Point mutations in a minibinder against a winged helix-turn-helix regulator

The starting design was a 93-residue helical minibinder that lay with its first and third helices against a winged helix-turn-helix transcriptional regulator from Bacillota. All structures and binding outcomes described here came from computation, not from measurement.

Target sequence: MELTKLLKAMSDETRFKILTLLLEHNYCVRGLAKKLDLSEAAVSQHLKILKEAELIVGEKKGYFMHYDVKRDKLHQISSQIEELALIERKTCKPENANCKTSEKTRCHNQKDSSNGYKEGCRHNHGSRHRYKA

Starting binder sequence: GPVFSPEIEALMKQLYDVYYQLQMLIVEEDPANAPRIAELFARFKEILKEYYAQYLAEKAEAETPEQEAAVAEMKDIYEFTLRQRRELMEMVQ

This is the structural model for those sequences.
Amino acid sequence: MELTKLLKAMSDETRFKILTLLLEHNYCVRGLAKKLDLSEAAVSQHLKILKEAELIVGEKKGYFMHYDVKRDKLHQISSQIEELALIERKTCKPENANCKTSEKTRCHNQKDSSNGYKEGCRHNHGSRHRYKA
Amino acid sequence: GPVFSPEIEALMKQLYDVYYQLQMLIVEEDPANAPRIAELFARFKEILKEYYAQYLAEKAEAETPEQEAAVAEMKDIYEFTLRQRRELMEMVQ
């Protein structure tokens, strides 16, 4: 299941509350409807969307319909969001070149401040305190 | 799935019905419900006893693969229902 489809299914305010409630206790459809102040039909439609996205699974045990949240799917979503946050910018990397003056405010990072004599911003005083800036 | 005897089917329905009534009362969070909740938990316990007794009787008489499959599922439902009762008790607290 693609990340965007999973996010679309769970981002609805009601469906997010349903996931939270089901993670806390085994609610039946009527229990969820009562807790959320919704009709059973509305809750059932939300559960269908969550089930089709594979965020929950339903299982019949005798006359019970039991819903579980697929926690591995929640971990998968978290991992994929972390990967998104870790995408590196492609246009400037310290190891490839000194950041040019035209890019110094963006690519110039502390790690490559090798010329302490001329780098000067910090050099110009202990003025720095965390400093001047 | 397995075909259950009329006796165990009736008990399964009773277990579901009492569970459902309990969850609805507990979710209402009305202190006036406390006596009814206690009454229903006592009834839930009695129905579970009857279910287990019926399960043991049918287990002792099971001879065919179909009967053995039904008995195995009766045990699975019993254990599941015990967990649901415990979760209801935790919701009250």

Binder helix 1 ran from target Tyr63 and Phe64, past the loop spanning His25 to Cys28, to the helix carrying Arg30, Lys34 and Lys35. Binder helix 3 covered target Lys61, Gly62, Phe64 and His66 and reached the same loop. Each variant was compared with the parent sequence, meaning the best design at that point.

1. p.Glu28Trp left predicted affinity essentially unchanged. Binder Glu28, in helix 1, had rested against target Lys34, and tryptophan did the same. Trading an acid for a large aromatic ring brought no new partner, and the mutation was not kept.

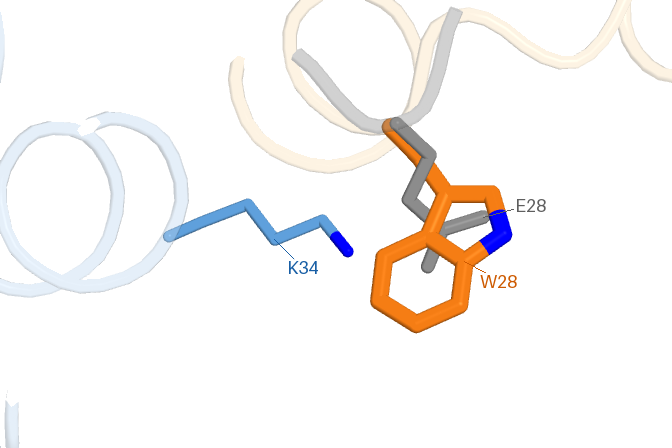
Binder p.Glu28Trp beside target Lys34, with the old side chain in gray, the new one in orange and target residues in blue. These views use one predicted model apiece and draw its polar contacts as dashes; the text follows the consensus of the predictions, so the two can differ.

2. With p.Thr81Ser, predicted affinity increased. Binder Thr81, in helix 3, had packed against target Phe64, whereas serine only grazed it, and binder Val27 lost contact with target Tyr27. These losses did not explain the gain, although removing a methyl group may have eased crowding near Phe64. This variant became the parent sequence.

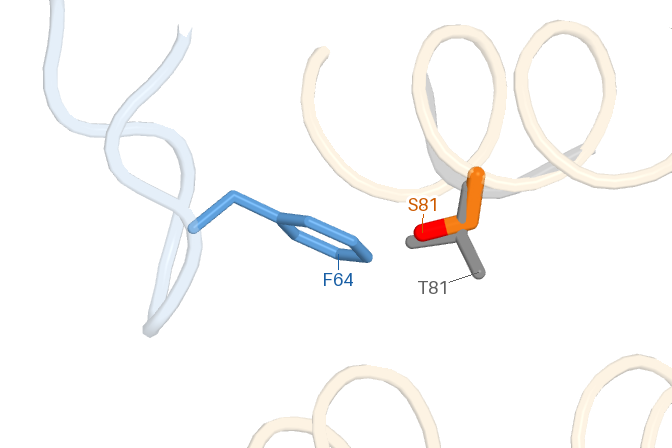
Binder p.Thr81Ser beside target Phe64.

3. p.Ser81Glu was predicted to weaken binding. Glutamate made no stable contact with the target, and binder Ile77 came away from target Gly62, although binder Tyr19 picked up target Cys28. A long, charged side chain probably fitted poorly beside the ring of target Phe64, consistent with a preference for a small residue here. Ser81 was retained.

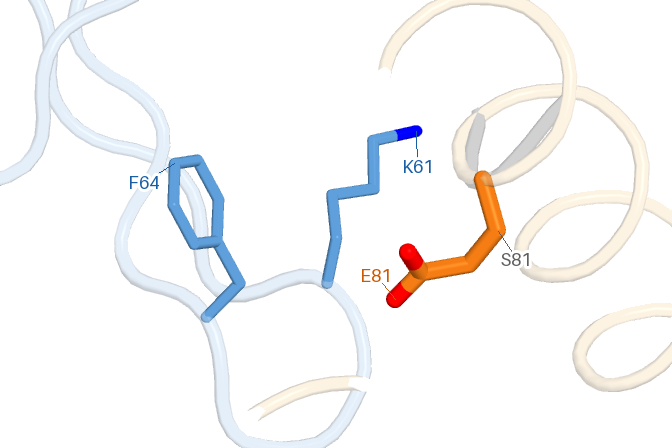
Binder p.Ser81Glu with target Lys61 and Phe64.

4. Predicted affinity fell sharply with p.Phe80Glu. Binder Phe80, in helix 3, had spanned target Lys61, Phe64 and His66, but glutamate reached only the first two. The salt bridge from binder Asp76 to target Lys61 and the hydrogen bond from binder Glu9 to target Tyr63 also disappeared, while binder Val27 and Gln84 gained packing. Despite the nearby lysine, this patch appeared to need a broad nonpolar surface more than a negative charge, and Phe80 stayed.

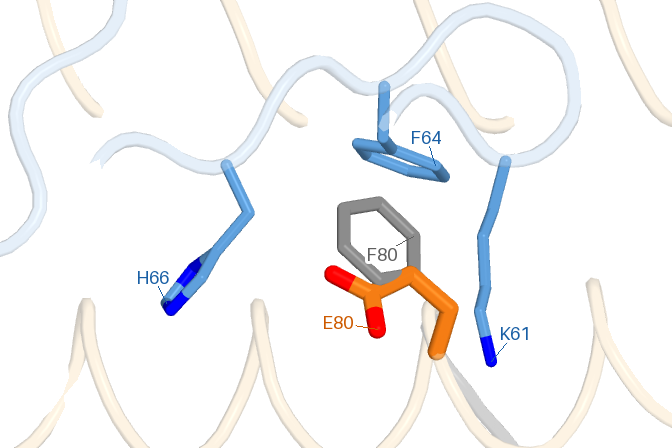
Binder p.Phe80Glu with target Lys61, Phe64 and His66, the old binder superimposed on the new pose.

5. p.Phe80Val also came out far behind in the prediction and was discarded. Of the three target residues under the phenyl ring, valine touched only Lys61. Further along helix 3, binder Gln84 stopped packing on target Asn26, and binder Glu87 lost its hydrogen bond to that residue's backbone. Hydrophobicity alone was apparently insufficient without the reach to cover the patch.

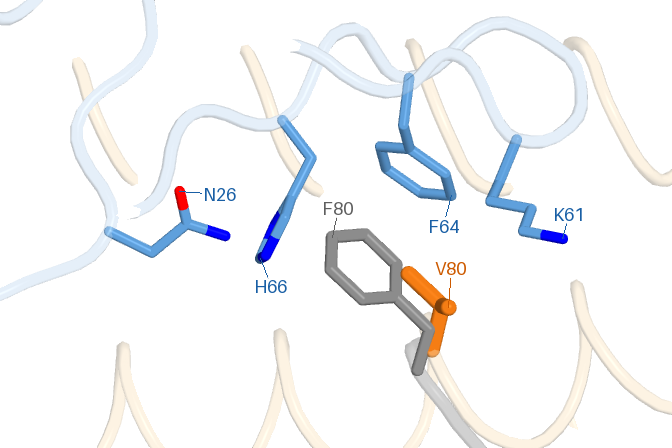
Binder p.Phe80Val with target Asn26, Lys61, Phe64 and His66.

6. The modelled interaction got much stronger with p.Tyr19Trp. Binder Tyr19, in helix 1, had packed on target Phe64 and hydrogen-bonded to target Asn26, including its backbone. Tryptophan gave up those bonds but lay against target Asn26, Tyr27, Cys28 and Phe64 together, and binder Gln84 also gained contact with Phe64. The larger indole probably filled the space between the loop and Phe64 more completely. This seemed to outweigh the further loss of binder Glu28 packing on target Lys34 and of the bond from binder Glu87 to the Asn26 backbone. Trp19 joined Ser81 in the parent sequence.

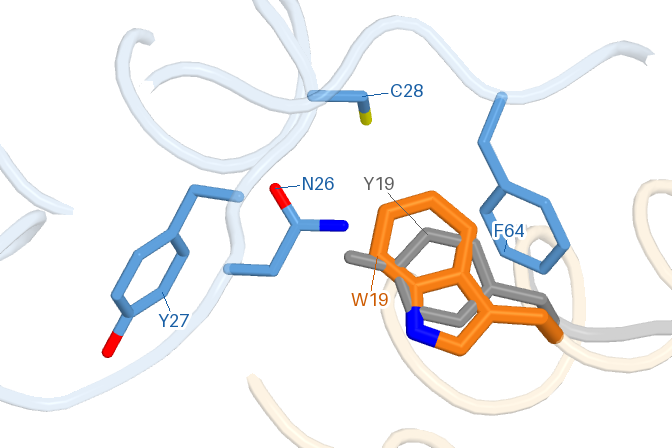
Binder p.Tyr19Trp with target Asn26, Tyr27, Cys28 and Phe64.

7. p.Trp19Thr decreased predicted affinity. Threonine kept target Phe64 but touched none of the three loop residues. Binder Tyr16, Tyr20 and Met24 found new packing, but hydrogen bonds were lost from binder Tyr20 to target Arg30 and from binder Gln23 to the target Cys28 backbone. The short side chain presumably left the loop less well supported, so Trp19 remained.

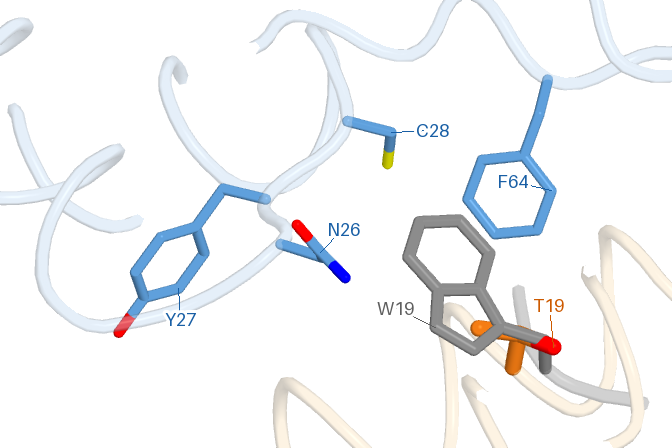
Binder p.Trp19Thr with target Asn26, Tyr27, Cys28 and Phe64.

8. The modelled interaction got weaker with p.Phe80Leu. Leucine retained target Lys61 and Phe64 but missed His66, and binder Trp19 lost target Tyr27. Added packing by binder Glu9, Val27 and Glu28 did not compensate. All three replacements of Phe80 had lost His66, suggesting that the full span of the ring mattered, and the parent sequence was kept.

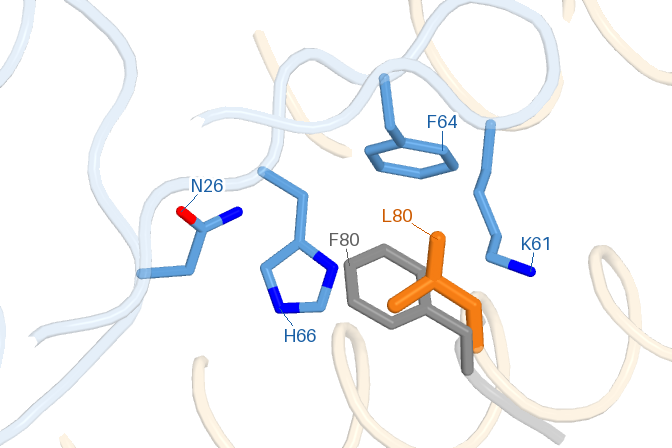
Binder p.Phe80Leu with target Asn26, Lys61, Phe64 and His66.

9. p.Ile77Trp was predicted to weaken binding greatly and was not adopted. Binder Ile77, in helix 3, had sat against target Lys61 and Gly62. Tryptophan instead hydrogen-bonded to the Lys61 backbone and packed on target Phe64. Binder Glu87 regained its bond to the target Asn26 backbone, while binder Trp19 lost target Tyr27. The contacts did not readily account for so large a drop, but the indole may have been too bulky to nestle against the turn at Gly62.

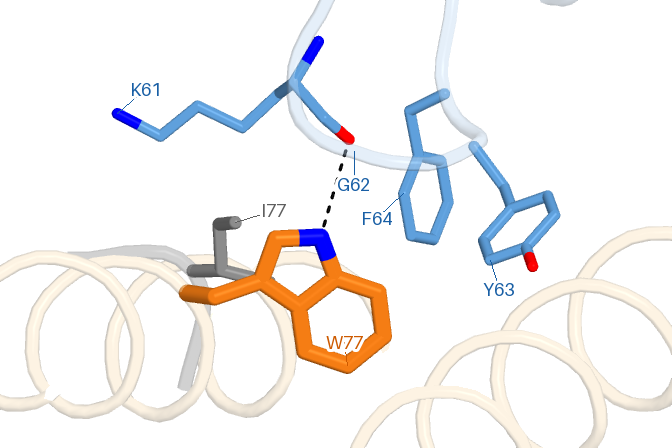
Binder p.Ile77Trp with target Lys61, Gly62, Tyr63 and Phe64.

10. Predicted affinity held steady with p.Glu28Leu, which was not carried forward. In this parent sequence, binder Glu28 formed a salt bridge with target Lys34, which leucine merely brushed. Elsewhere, binder Glu87 gained contacts with target His25 and Asn26, while binder Gln84 lost its hydrogen bond to Asn26. Together with the tryptophan variant, this suggested that the charge at position 28 contributed little.

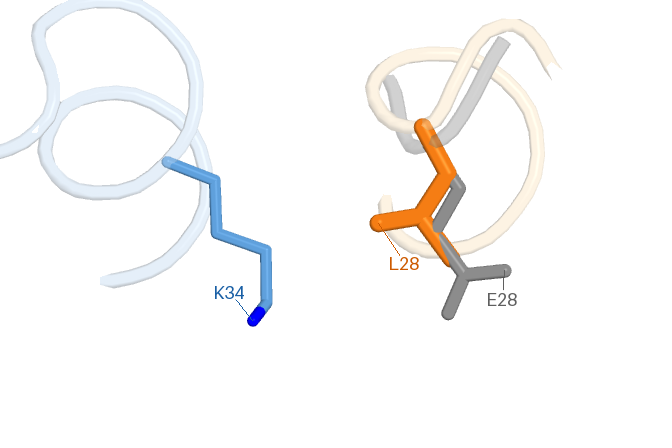
Binder p.Glu28Leu beside target Lys34.

11. With p.Trp19Phe, predicted affinity fell. Like threonine, phenylalanine kept target Phe64 but lost Asn26, Tyr27 and Cys28, and binder Gln84 also parted from Phe64. A single ring seemed too small to pack against both surfaces, so aromatic character alone did not replace the indole. Trp19 was retained.

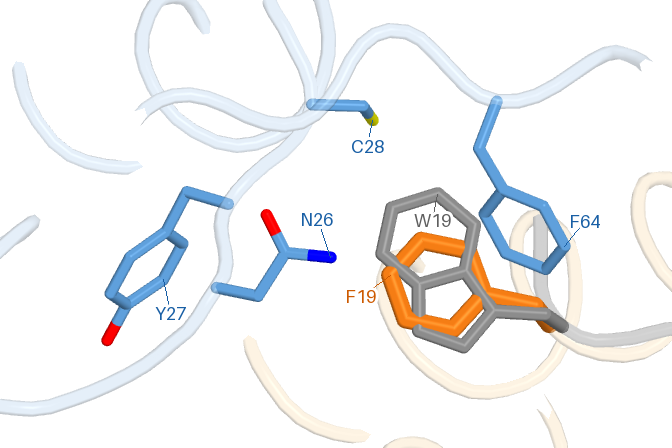
Binder p.Trp19Phe with target Asn26, Tyr27, Cys28 and Phe64.

12. p.Tyr16His came out level in the prediction. Binder Tyr16, in helix 1, had lain against target Tyr63 and Phe64, and histidine preserved both contacts. A smaller, more polar ring apparently served equally well, and the parent sequence was unchanged.

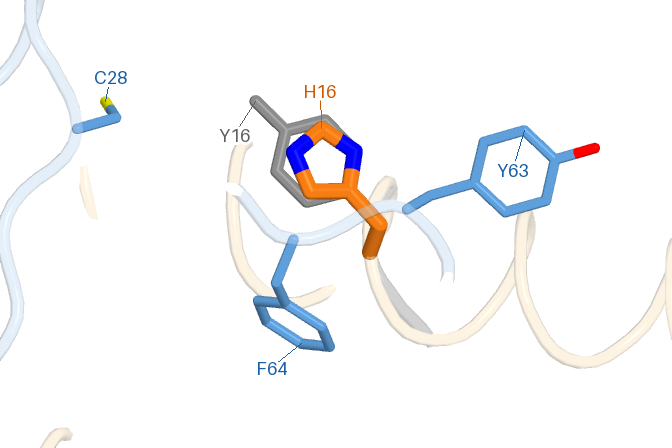
Binder p.Tyr16His with target Cys28, Tyr63 and Phe64.

13. p.Glu9Phe made no clear difference to predicted affinity. Binder Glu9, near the start of helix 1, had hydrogen-bonded to target Tyr63, and phenylalanine packed against that residue instead. One kind of contact may simply have offset the other. Glu9 stayed.

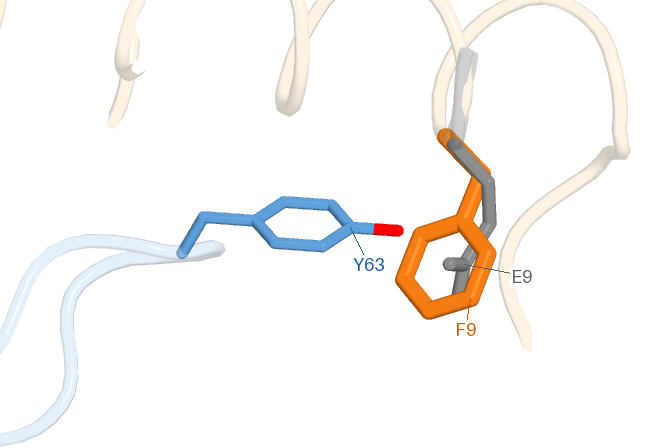
Binder p.Glu9Phe beside target Tyr63.

14. The modelled interaction was about as strong with p.Glu9Met, which was also set aside. Methionine lost the hydrogen bond and only skimmed target Tyr63. Since neither bonding nor close packing was needed, position 9 probably contributed little, perhaps because binder Met12, Lys13 and Tyr16 already covered that tyrosine.

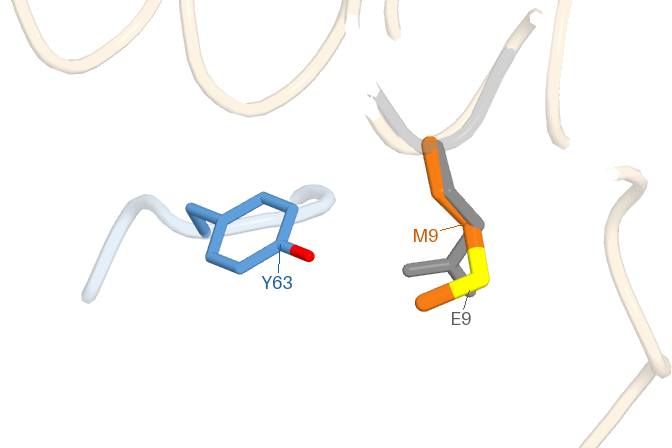
Binder p.Glu9Met beside target Tyr63.

15. Predicted affinity rose with p.Glu87Asp. Binder Glu87, in helix 3, had made only glancing contact with target His25 and Asn26. Aspartate packed against His25 and hydrogen-bonded both to it and to the Asn26 backbone, although binder Trp19 lost target Tyr27. With the same charge and one methylene fewer, it probably held its carboxylate at a better distance from the loop. Asp87 entered the parent sequence.

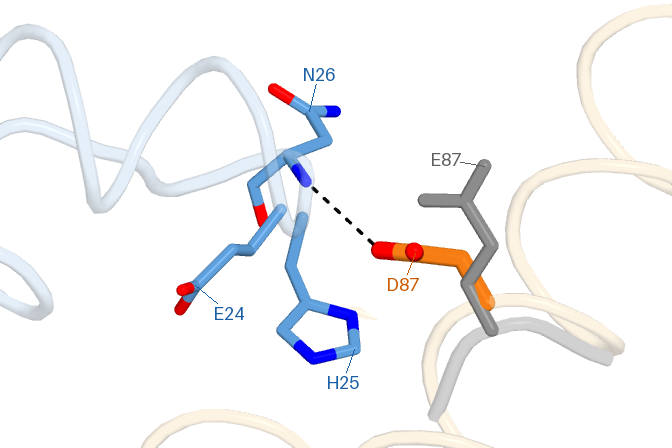
Binder p.Glu87Asp with target Glu24, His25 and Asn26.

16. p.Gln23Tyr caused a large decrease in predicted affinity and was rejected. Binder Gln23, in helix 1, had hydrogen-bonded to the backbone of target Asn26 and Cys28 while packing on Tyr27. Tyrosine packed on target Tyr27 and Gly31 but made neither bond. Binder Trp19, Met24 and Val27 also lost target Asn26, Arg30 and Lys35, respectively. The glutamine amide, able both to donate and to accept hydrogen bonds, probably anchored the loop in a way that a bulky ring could not.

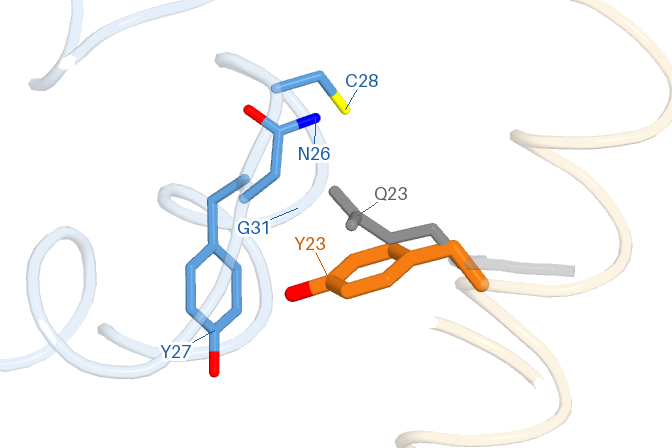
Binder p.Gln23Tyr with target Asn26, Tyr27, Cys28 and Gly31.

The best design overall was p.Tyr19Trp/Thr81Ser/Glu87Asp. It came out far ahead of the starting design in the prediction, and its interface was modelled with confidence.

Final binder sequence: GPVFSPEIEALMKQLYDVWYQLQMLIVEEDPANAPRIAELFARFKEILKEYYAQYLAEKAEAETPEQEAAVAEMKDIYEFSLRQRRDLMEMVQ

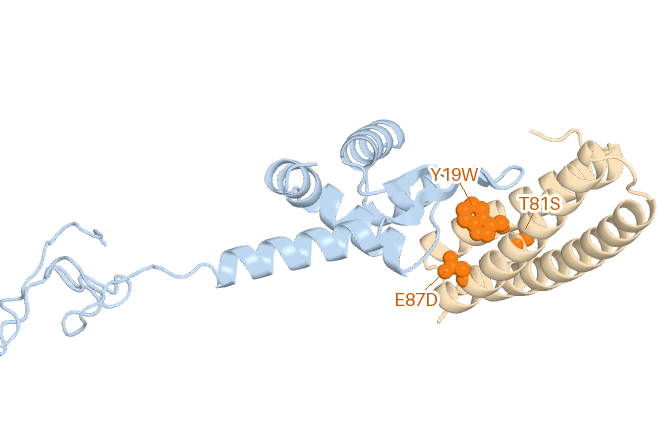
The final complex, with the target in pale blue, the binder in pale orange and the side chains that differ from the start as orange spheres.

The predictions favored a binder that covered the surface around target Phe64 with large rings and met the neighboring loop with well-placed polar groups. Binder position 19 did best with tryptophan, bridging Phe64 to target Asn26 and Cys28, and position 80 with phenylalanine, spanning target Lys61, Phe64 and His66. At the loop, the predictions favored the amide of binder Gln23 against the backbone and the short acid of binder Asp87 against target His25 and Asn26. Serine was preferred at binder position 81 and isoleucine over tryptophan at 77, while positions 9, 16 and 28 tolerated the replacements tried. The predictions argued against smaller side chains at 19 or 80, glutamate at 80 or 81, and bulky aromatics at 23 or 77.